# Shaping a minibinder for a DUF4625 protein

The target is a DUF4625 domain-containing protein from Ignavibacteria, possibly just one domain of it. Its site lies mostly on beta strands, with hydrophobic Val30, Phe32, Tyr34 and Leu36 near polar Asn43, Gln47, Asn100 and Gln102 and acidic Asp37 and Glu41.

Target sequence: MKKIFPVILLVFLIIGCSKQEEKFELYSPVAFAYSLDNSWELNASCQAKGFAKKEYKGRLGAQVSFVIDLKTPEGIVKKDVQHGRVDQLADKDVIDLAINTQINLDSTYKAGKYTVIFNATDDYTGRKAKIERQFEL

The 86-residue binder meets this surface with its second and third helices.

Starting binder: NFFFFNAALPGVSPSFLNVFLRLMQKLQRLLRELKRAPKGSSESKDIKRKFDRYKRQIYEYVEKLQGDEEDKEFMKEQIQEVEREL

The two are predicted to dock like this:
């Protein structure tokens, strides 16, 4: 018997292993705070892609959970200043989901450079992604 | 509406557009409050000051756009359309 079977199988495994699932990731983060009377509203957004889809009654579903953290100019990280979930059930494939958030910041927040941190989880796979954006108050 | 602006501004990210539209909604709300306030009142003057400050902040936001100057000008025209209703 020739030893060529192991080489052929390895080549097939390498080819199969090189076919990767789309990476779950966040991109295009935006953050802008506008002033109110002695307070601000932080508007922050990013996109999610590469999340899993599950079929339900002939439609494609997607579910992404998120937690927003806020880093102060002093370097203190305020955990979970907001959280939420983006659901979609559609007749056609969904390429992107928007994470949009509006966070009120009271008068205890001083002027300076802040960082908004998006922590997302693809609820169908448990995969996690993170992205940051600086903004000023 | 998002679909119209996404089609008109294909070089602008959905995230940037989402925030812009939120800011524009707030500006339009201030315009409506201003129109309801008694002319010449301290209330009217206070709302006008907030409107002008908020408008400037939207212009500042638009200037952060990475990309085509034509896209910036399109967004600025939307702000100017709100101003014309004063």
């Amino acid at each position: 018997m020739k030893k060529i079977f192991p080489v052929i199988l390895l080549v097939f495994l390498i080819i199969g292993c090189s076919k990767q699932e789309e990476k779950f990731e966040l991109y295009s983060p935006v953050a802008f705070a506008y002033s109110l009377d002695n307070s601000w509203e932080l508007n922050a957004s990013c996109q999610a892609k590469g999340f899993a889809k599950k079929e339900y009654k002939g439609r494609l579903g997607a579910q992404v959970s998120f937690v927003i953290d806020l880093k102060t100019p002093e370097g203190i990280v305020k955990k979970d200043v907001q959280h939420g979930r983006v659901d979609q059930l559609a007749d056609k494939d969904v390429i992107d989901l928007a994470i949009n958030t509006q966070i009120n910041l009271d008068s205890t927040y001083k002027a300076g450079k802040y960082t908004v941190i998006f922590n997302a989880t693809d609820d169908y796979t448990g995969r996690k992604a993170k992205i940051e954006r600086q903004f000023e108050l | 509406n998002f679909f119209f602006f996404n089609a008109a501004l294909p070089g602008v990210s959905p995230s940037f557009l989402n925030v812009f539209l939120r800011l524009m909604q707030k500006l339009q709300r201030l315009l409506r409050e201003l129109k309801r306030a008694p002319k010449g009142s301290s209330e009217s003057k206070d709302i006008k000051r907030k409107f002008d400050r908020y408008k400037r902040q939207i212009y500042e936001y638009v200037e952060k756009l990475q990309g085509d100057e034509e896209d910036k000008e399109f967004m600025k025209e939307q702000i100017q359309e709100v101003e014309r209703e004063l």

All structures and outcomes here are computed, and none has been tested experimentally. Each round makes swaps in the incumbent, the best binder so far.

## Round 1: proline 14 to asparagine, lysine 50 to arginine, arginine 53 to proline, glutamine 57 to leucine

Binder Pro14 touches target Gln47, Lys50 and Arg53 pair with target Asp37, and Gln57 contacts target Tyr34 and Ser35. Do these swaps strengthen binding?

Result: No, predicted binding gets far weaker, and no reliable pose emerges. Proline may disrupt the third helix, though any of the swaps could contribute.

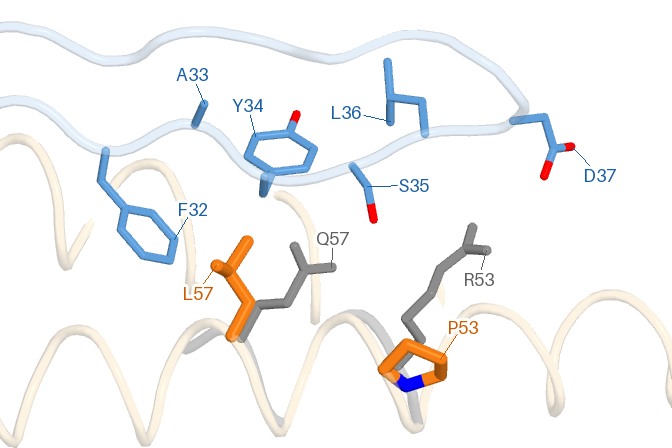
Leu57 and Pro53 overlaid on the earlier pose near target Tyr34, Ser35 and Asp37, with old side chains gray, new ones orange and target residues blue. Each close-up shows one of several predicted models, with close polar atoms joined by dashes; the text follows the consensus of the predictions, so the two can differ.

## Round 2: leucine 23 to isoleucine, glutamate 60 to aspartate

Binder Leu23 rests on target Phe32 and Tyr34, while Glu60 grazes that phenylalanine. Does the change improve or worsen binding?

Result: It worsens predicted binding. Ile23 touches the same rings and Asp60 loses contact. Both newcomers favor helices less, which may matter.

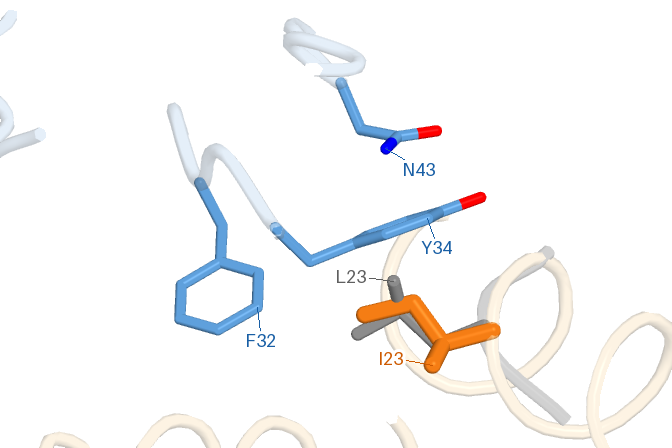
Leucine 23 to isoleucine beside target Phe32 and Tyr34.

## Round 3: phenylalanine 16 to methionine, tyrosine 61 to leucine

Binder Phe16 brushes target Val30, and Tyr61 covers target Val30 and Phe32. Does this variant show enhanced affinity?

Result: No, predicted affinity is greatly diminished, with no dependable pose. This particular interface may be too fragile to lose both rings.

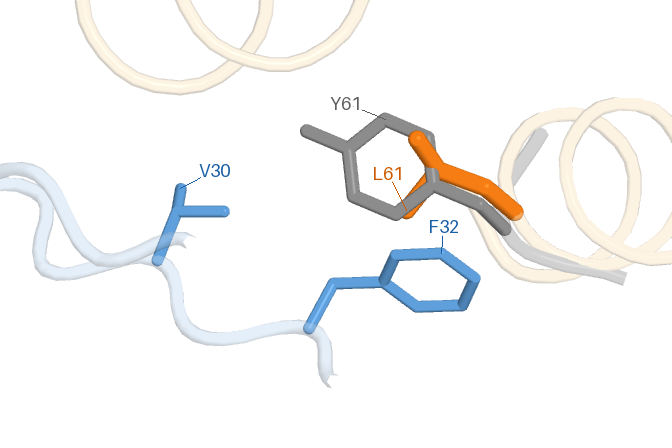
Tyrosine 61 to leucine near target Val30 and Phe32.

## Round 4: phenylalanine 16 to tyrosine, arginine 22 to lysine

Binder Phe16 skims target Val30; Arg22 forms a salt bridge with target Glu41 and touches Gln102. Should these swaps enhance or reduce affinity?

Result: They are expected to reduce it sharply. Tyr16 changes little, but Lys22 loses the bridge and only grazes target Asn43 and Gln102. Equal charge may not replace arginine's reach.

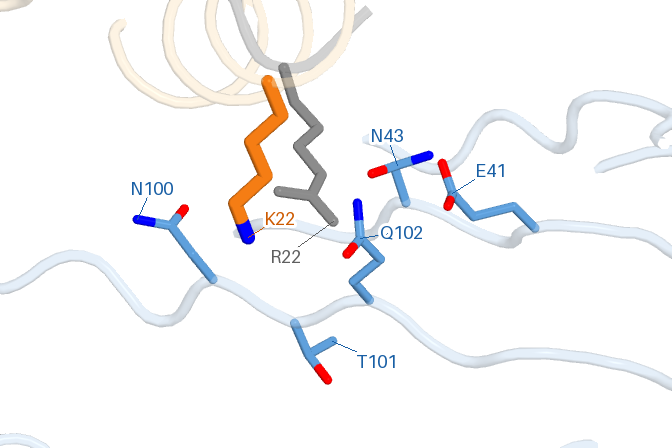
Arginine 22 to lysine near target Glu41, Asn43 and Gln102.

## Round 5: serine 15 to proline, asparagine 18 to tryptophan, lysine 26 to arginine, tyrosine 54 to leucine

Binder Ser15 hydrogen-bonds to target Ser28 and Gln47, and Asn18 to target Asn100. Lys26 and Tyr54 touch target Tyr34, with Lys26 also bridging to Glu41. Do the swaps strengthen binding?

Result: Yes, predicted binding is far stronger, making this the incumbent. Pro15 nestles against target Ser28, Val30 and Ser45 through Gln47, and Trp18 lies on target Asn100. Arg26 and Leu54 preserve the old contacts, while Arg22 trades its bridge for a hydrogen bond to target Gln102. Broader packing plausibly outweighs the lost polar bonds, though no swap is isolated.

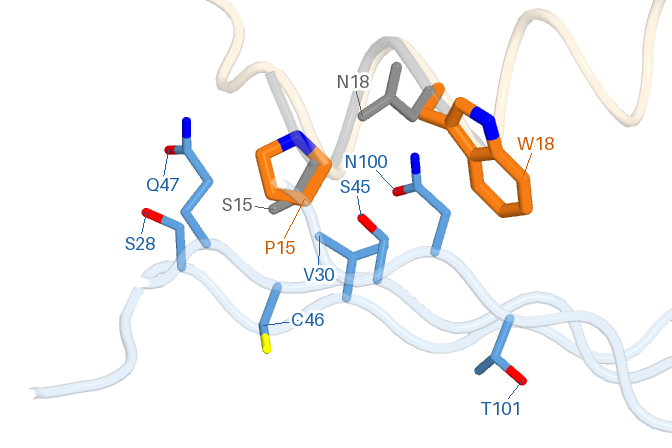
Pro15 and Trp18 near target Ser28, Val30, Gln47 and Asn100.

## Round 6: phenylalanine 16 to histidine, leucine 23 to alanine, arginine 53 to lysine, tyrosine 61 to leucine

Binder Phe16, Leu23 and Tyr61 together cover target Val30, Phe32 and Tyr34; Arg53 pairs with target Asp37. Does binding improve or worsen?

Result: It worsens in the model. His16 keeps its contact, but Ala23 loses target Tyr34, Leu61 loses Val30 and Lys53 loses Asp37. The combined losses probably outweigh extra packing by binder Trp18 and Val19.

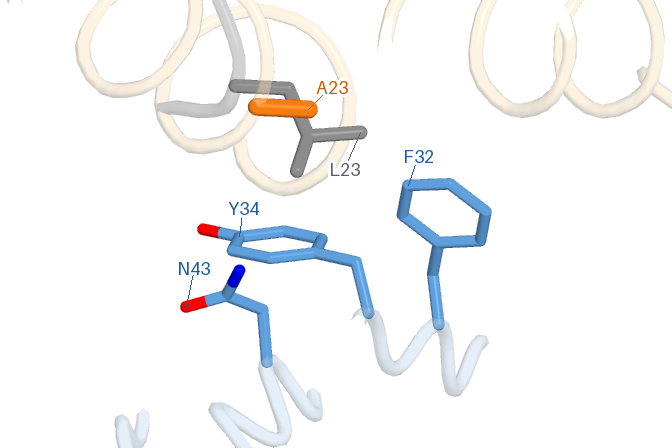
Leucine 23 to alanine beside target Phe32 and Tyr34.

## Round 7: leucine 23 to alanine, arginine 26 to aspartate

Binder Leu23 sits on target Phe32 and Tyr34; Arg26 bonds to target Tyr34 and Glu41. Is affinity enhanced over the incumbent?

Result: Yes, predicted affinity is enhanced, and both swaps carry forward. Ala23 touches both rings. Asp26 gives up the salt bridge but hydrogen-bonds to target Tyr34 and Gln102 and touches Leu36. Binder Val19 gains a backbone hydrogen bond to target Asn43, suggesting that shorter side chains let the helix settle closer.

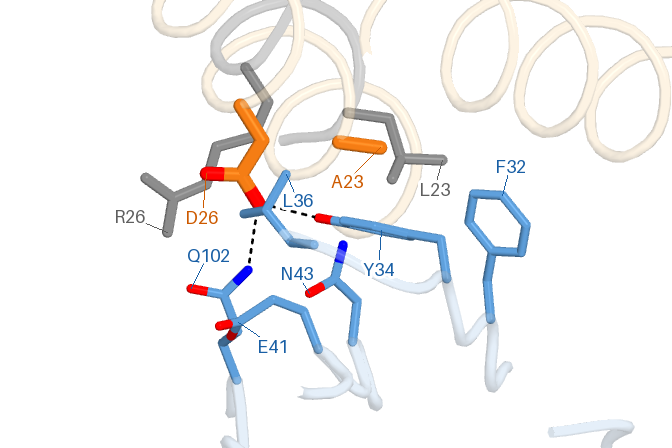
Asp26 and Ala23 near target Phe32, Tyr34, Leu36 and Gln102.

## Round 8: alanine 23 to serine, lysine 50 to alanine, arginine 53 to lysine, leucine 54 to glutamine

Binder Ala23 and Leu54 both meet target Tyr34, while Lys50 and Arg53 now only skim target Asp37 and Ser35. Is this affinity-enhancing or affinity-reducing?

Result: It is expected to be strongly reducing, and the pose becomes uncertain. Polar groups against the target's aromatic patch are a likely cause.

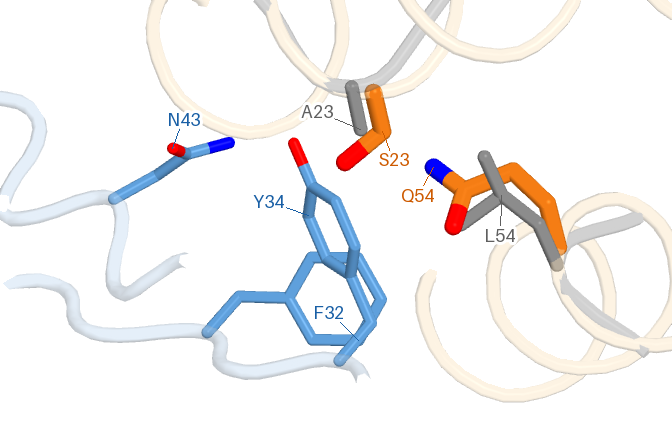
Ser23 and Gln54 overlaid on the earlier pose near target Phe32 and Tyr34.

## Round 9: glutamine 57 to arginine, lysine 72 to leucine

Binder Gln57 leans on target Phe32 and Tyr34; Lys72 makes no lasting contact. Do these swaps strengthen binding?

Result: No, predicted binding stays about the same, so the incumbent remains. Arg57 leaves target Tyr34 but hydrogen-bonds to the backbone of Ala33, perhaps offsetting contacts lost by binder Phe16 and Val19. Leu72 stays clear.

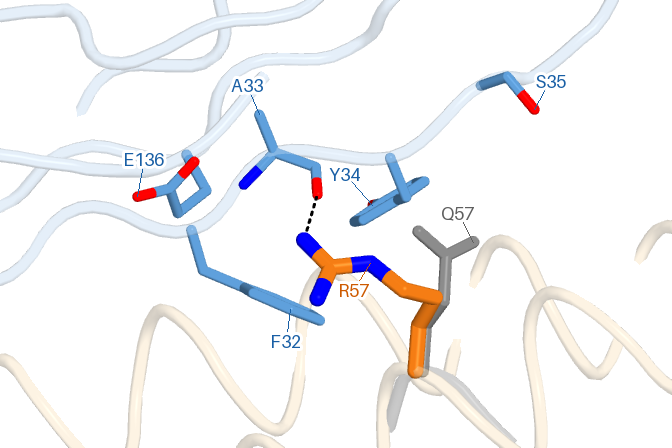
Glutamine 57 to arginine near target Phe32, Ala33 and Tyr34.

## Round 10: valine 19 to histidine, leucine 54 to methionine

Binder Val19 sits among target Val30, Phe32, Asn43 and Ala44, and Leu54 touches target Tyr34. Does binding improve or worsen?

Result: Predicted binding worsens greatly, leaving no trustworthy pose. A bulky, polar histidine probably fits poorly in valine's snug spot.

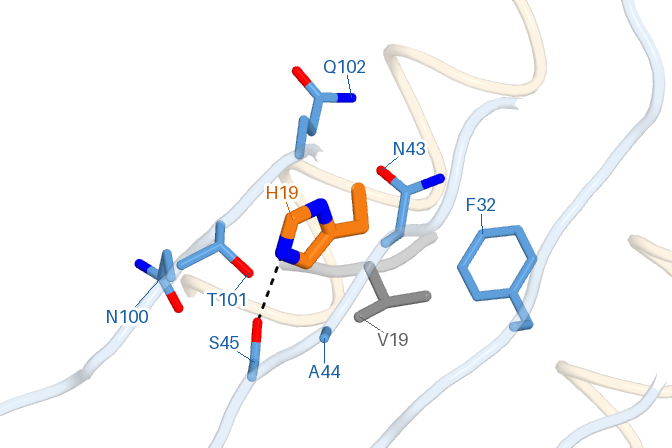
Valine 19 to histidine near target Phe32, Asn43 and Ala44.

## Round 11: phenylalanine 4 to glutamate, glycine 11 to serine, glutamine 57 to arginine, tyrosine 61 to leucine

Binder Phe4 and Gly11 lie off the interface; Gln57 and Tyr61 share target Phe32. Does this variant show enhanced affinity?

Result: No, predicted affinity is comparable. Leu61 keeps target Phe32 but loses Val30, while Arg57 bonds to the target backbone at Ala33 and Glu136. Those bonds may compensate for the missing ring.

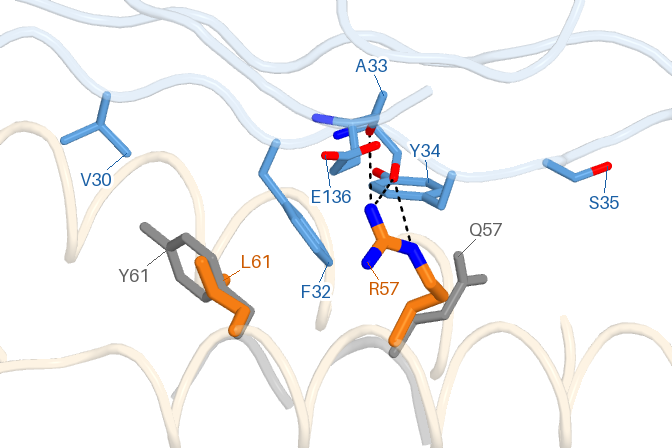
Arg57 and Leu61 near target Val30, Phe32, Ala33 and Glu136.

## Round 12: glutamine 57 to arginine, lysine 64 to glutamate

Binder Gln57 touches target Phe32 and Tyr34, while Lys64 no longer holds a contact. Should affinity rise or fall?

Result: Neither is expected. Arg57 again reaches the backbone of target Ala33, apparently an even trade, and Glu64 remains off the interface.

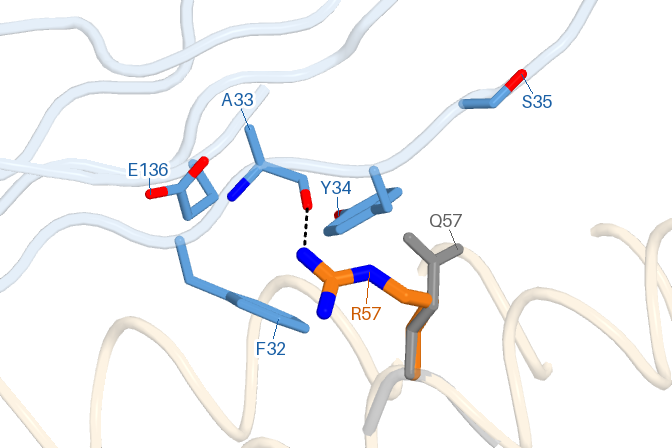
Glutamine 57 to arginine beside target Phe32 and Ala33.

## Round 13: proline 14 to phenylalanine, tyrosine 61 to threonine

Binder Pro14 rests on target Gln47, and Tyr61 on target Val30 and Phe32. Do the swaps strengthen binding?

Result: No, predicted binding gets weaker. Phe14 hardly reaches target Gln47, and Thr61 keeps only Phe32. Binder Val19 and Asp26 lose their bonds to target Asn43 and Gln102, suggesting a shifted helix.

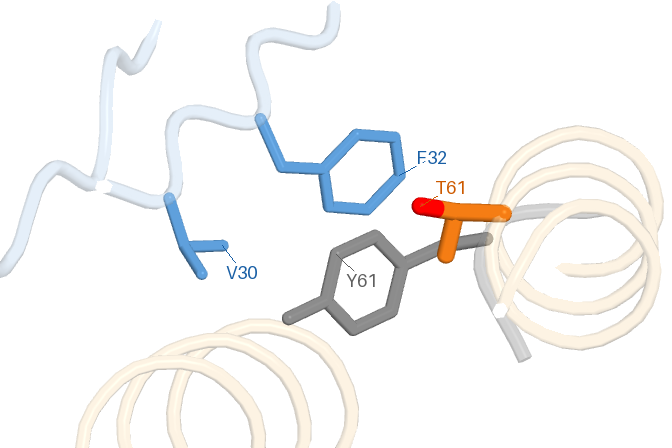
Tyrosine 61 to threonine near target Val30 and Phe32.

## Round 14: phenylalanine 16 to methionine, tyrosine 61 to methionine

Binder Phe16 and Tyr61 both touch target Val30, and Tyr61 also meets Phe32. Does binding improve or worsen?

Result: Neither; the prediction looks neutral. Met16 holds target Val30 and Met61 holds Phe32. Unlike the starting design in round 3, the incumbent tolerates losing both rings, perhaps because it is better anchored elsewhere.

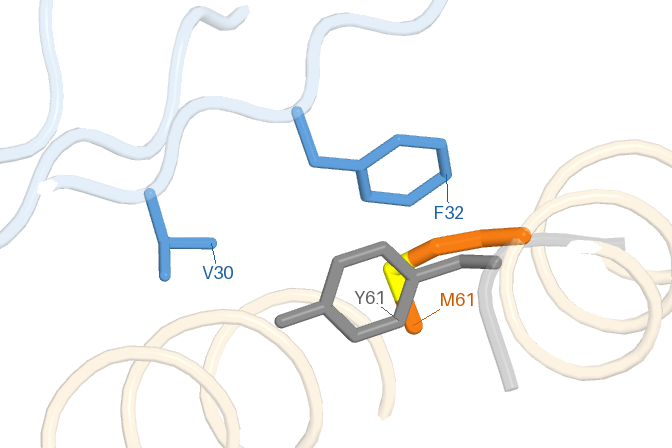
Tyrosine 61 to methionine near target Val30 and Phe32.

## Round 15: arginine 22 to methionine, aspartate 26 to methionine

Binder Arg22 and Asp26 hydrogen-bond to target Gln102, and Asp26 also to Tyr34. Is affinity enhanced?

Result: No, predicted affinity is diminished. Met22 touches target Asn43 and Met26 touches Tyr34 and Leu36, but the hydrogen bonds vanish, the likely cost. Binder Asp46 also approaches the like-charged target Asp37.

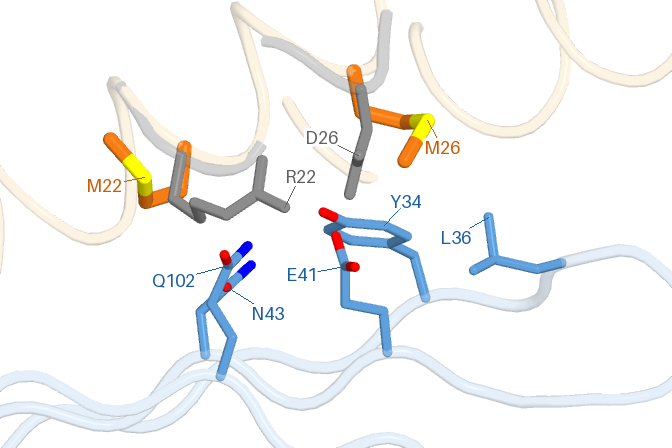
Met22 and Met26 near target Tyr34, Leu36, Asn43 and Gln102.

## Round 16: phenylalanine 16 to histidine, valine 19 to isoleucine, arginine 22 to methionine, leucine 54 to methionine

Binder Phe16 and Val19 touch target Val30, Arg22 bonds to target Gln102, and Leu54 meets target Tyr34. Are these swaps enhancing or reducing?

Result: They are expected to reduce affinity. His16 keeps its contact, and Ile19 and Met54 spread further, but the hydrogen bonds to target Asn43 and Gln102 disappear. Extra packing apparently cannot replace them.

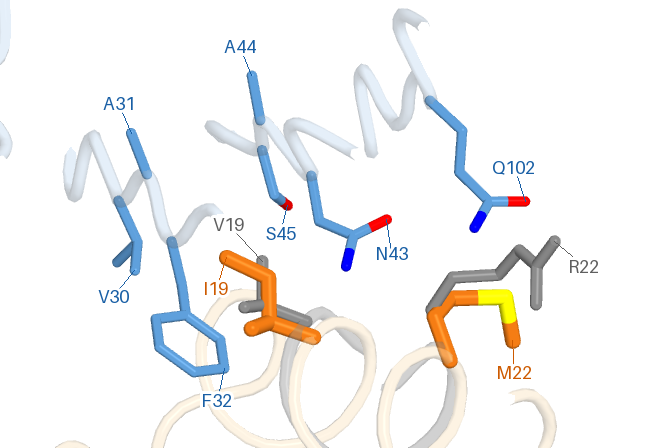
Ile19 and Met22 near target Val30, Phe32, Asn43 and Gln102.

## Round 17: arginine 53 to asparagine, leucine 54 to serine

Binder Arg53 grazes target Ser35, and Leu54 lies against target Tyr34. Do the swaps strengthen binding?

Result: No, predicted binding gets far weaker, without a credible pose. As in round 8, position 54 turns polar, which may strip hydrophobic cover from the target's ring.

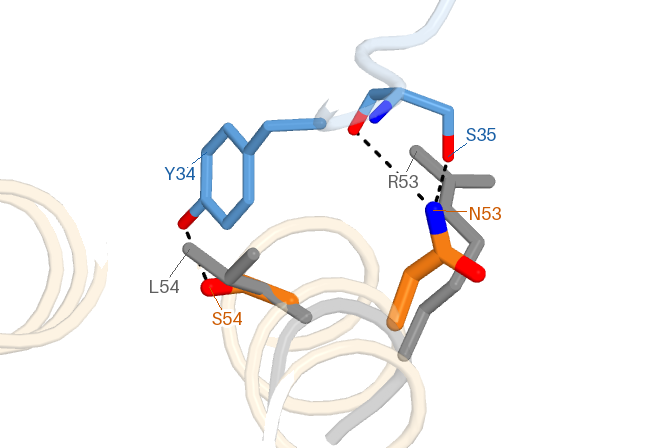
Asn53 and Ser54 near target Tyr34 and Ser35.

## Round 18: proline 14 to arginine, aspartate 26 to asparagine, arginine 29 to tyrosine, glutamine 57 to glycine

Binder Pro14 touches target Gln47, Asp26 bonds to target Tyr34 and Gln102, Arg29 brushes target Leu36, and Gln57 meets target Phe32 and Tyr34. Does binding improve or worsen?

Result: Predicted binding worsens greatly. Arg14 keeps its contact, but Asn26 makes neither hydrogen bond, Tyr29 loses touch and Gly57 only skims target Phe32. Glycine may also loosen the helix.

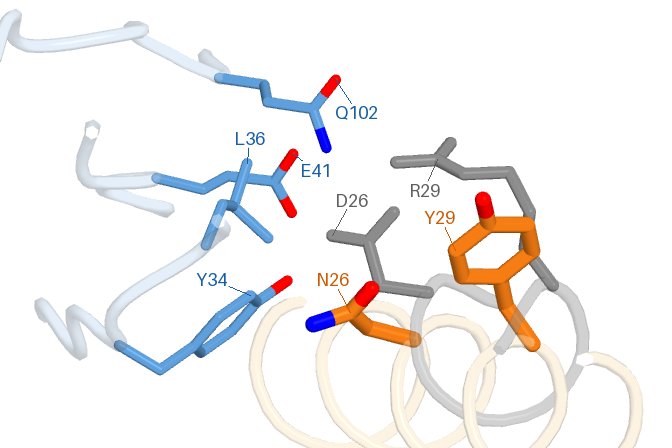
Asn26 and Tyr29 near target Tyr34, Leu36 and Gln102.

## The design carried forward

The best design comes from round 7. It keeps Pro15, Trp18, Ala23, Asp26 and Leu54, and is predicted to bind far better than the start, with a confidently modelled interface.

Final binder: NFFFFNAALPGVSPPFLWVFLRAMQDLQRLLRELKRAPKGSSESKDIKRKFDRLKRQIYEYVEKLQGDEEDKEFMKEQIQEVEREL

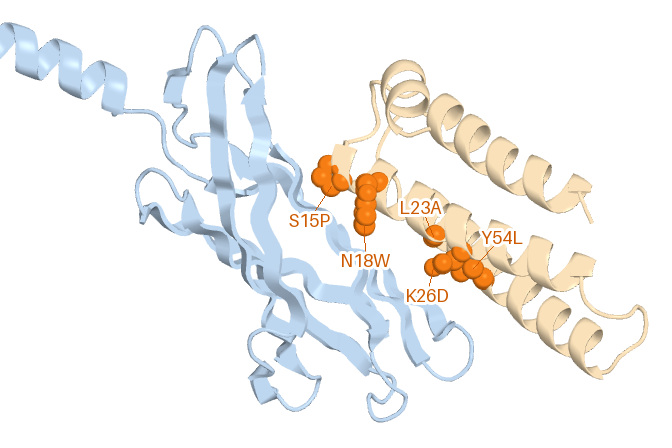
The final complex, with the target pale blue, the binder pale orange and changed side chains as orange spheres.

## What this target wants

The predictions favor a closely seated second helix. Binder Pro15 packs near target Ser28 and Gln47, Trp18 covers target Asn100 and Thr101, and compact, nonpolar Val19 and Ala23 sit against the patch formed by target Val30, Phe32 and Tyr34. Binder Arg22 and Asp26 supply hydrogen bonds to target Gln102 and, from Asp26, Tyr34. Salt bridges to target Asp37 and Glu41 appear dispensable in this arrangement.

On the third helix, the predictions favor leucine at 54 against target Tyr34. Position 57 accepts glutamine or arginine, and in the final background 61 can take tyrosine, methionine or leucine over target Phe32, while 16 accepts phenylalanine or methionine.

Although every swap was tried in company, the predictions argue against bulk at 19, polar residues at 23 or 54, giving up the hydrogen bonds at 22 and 26, and proline or glycine within the third helix.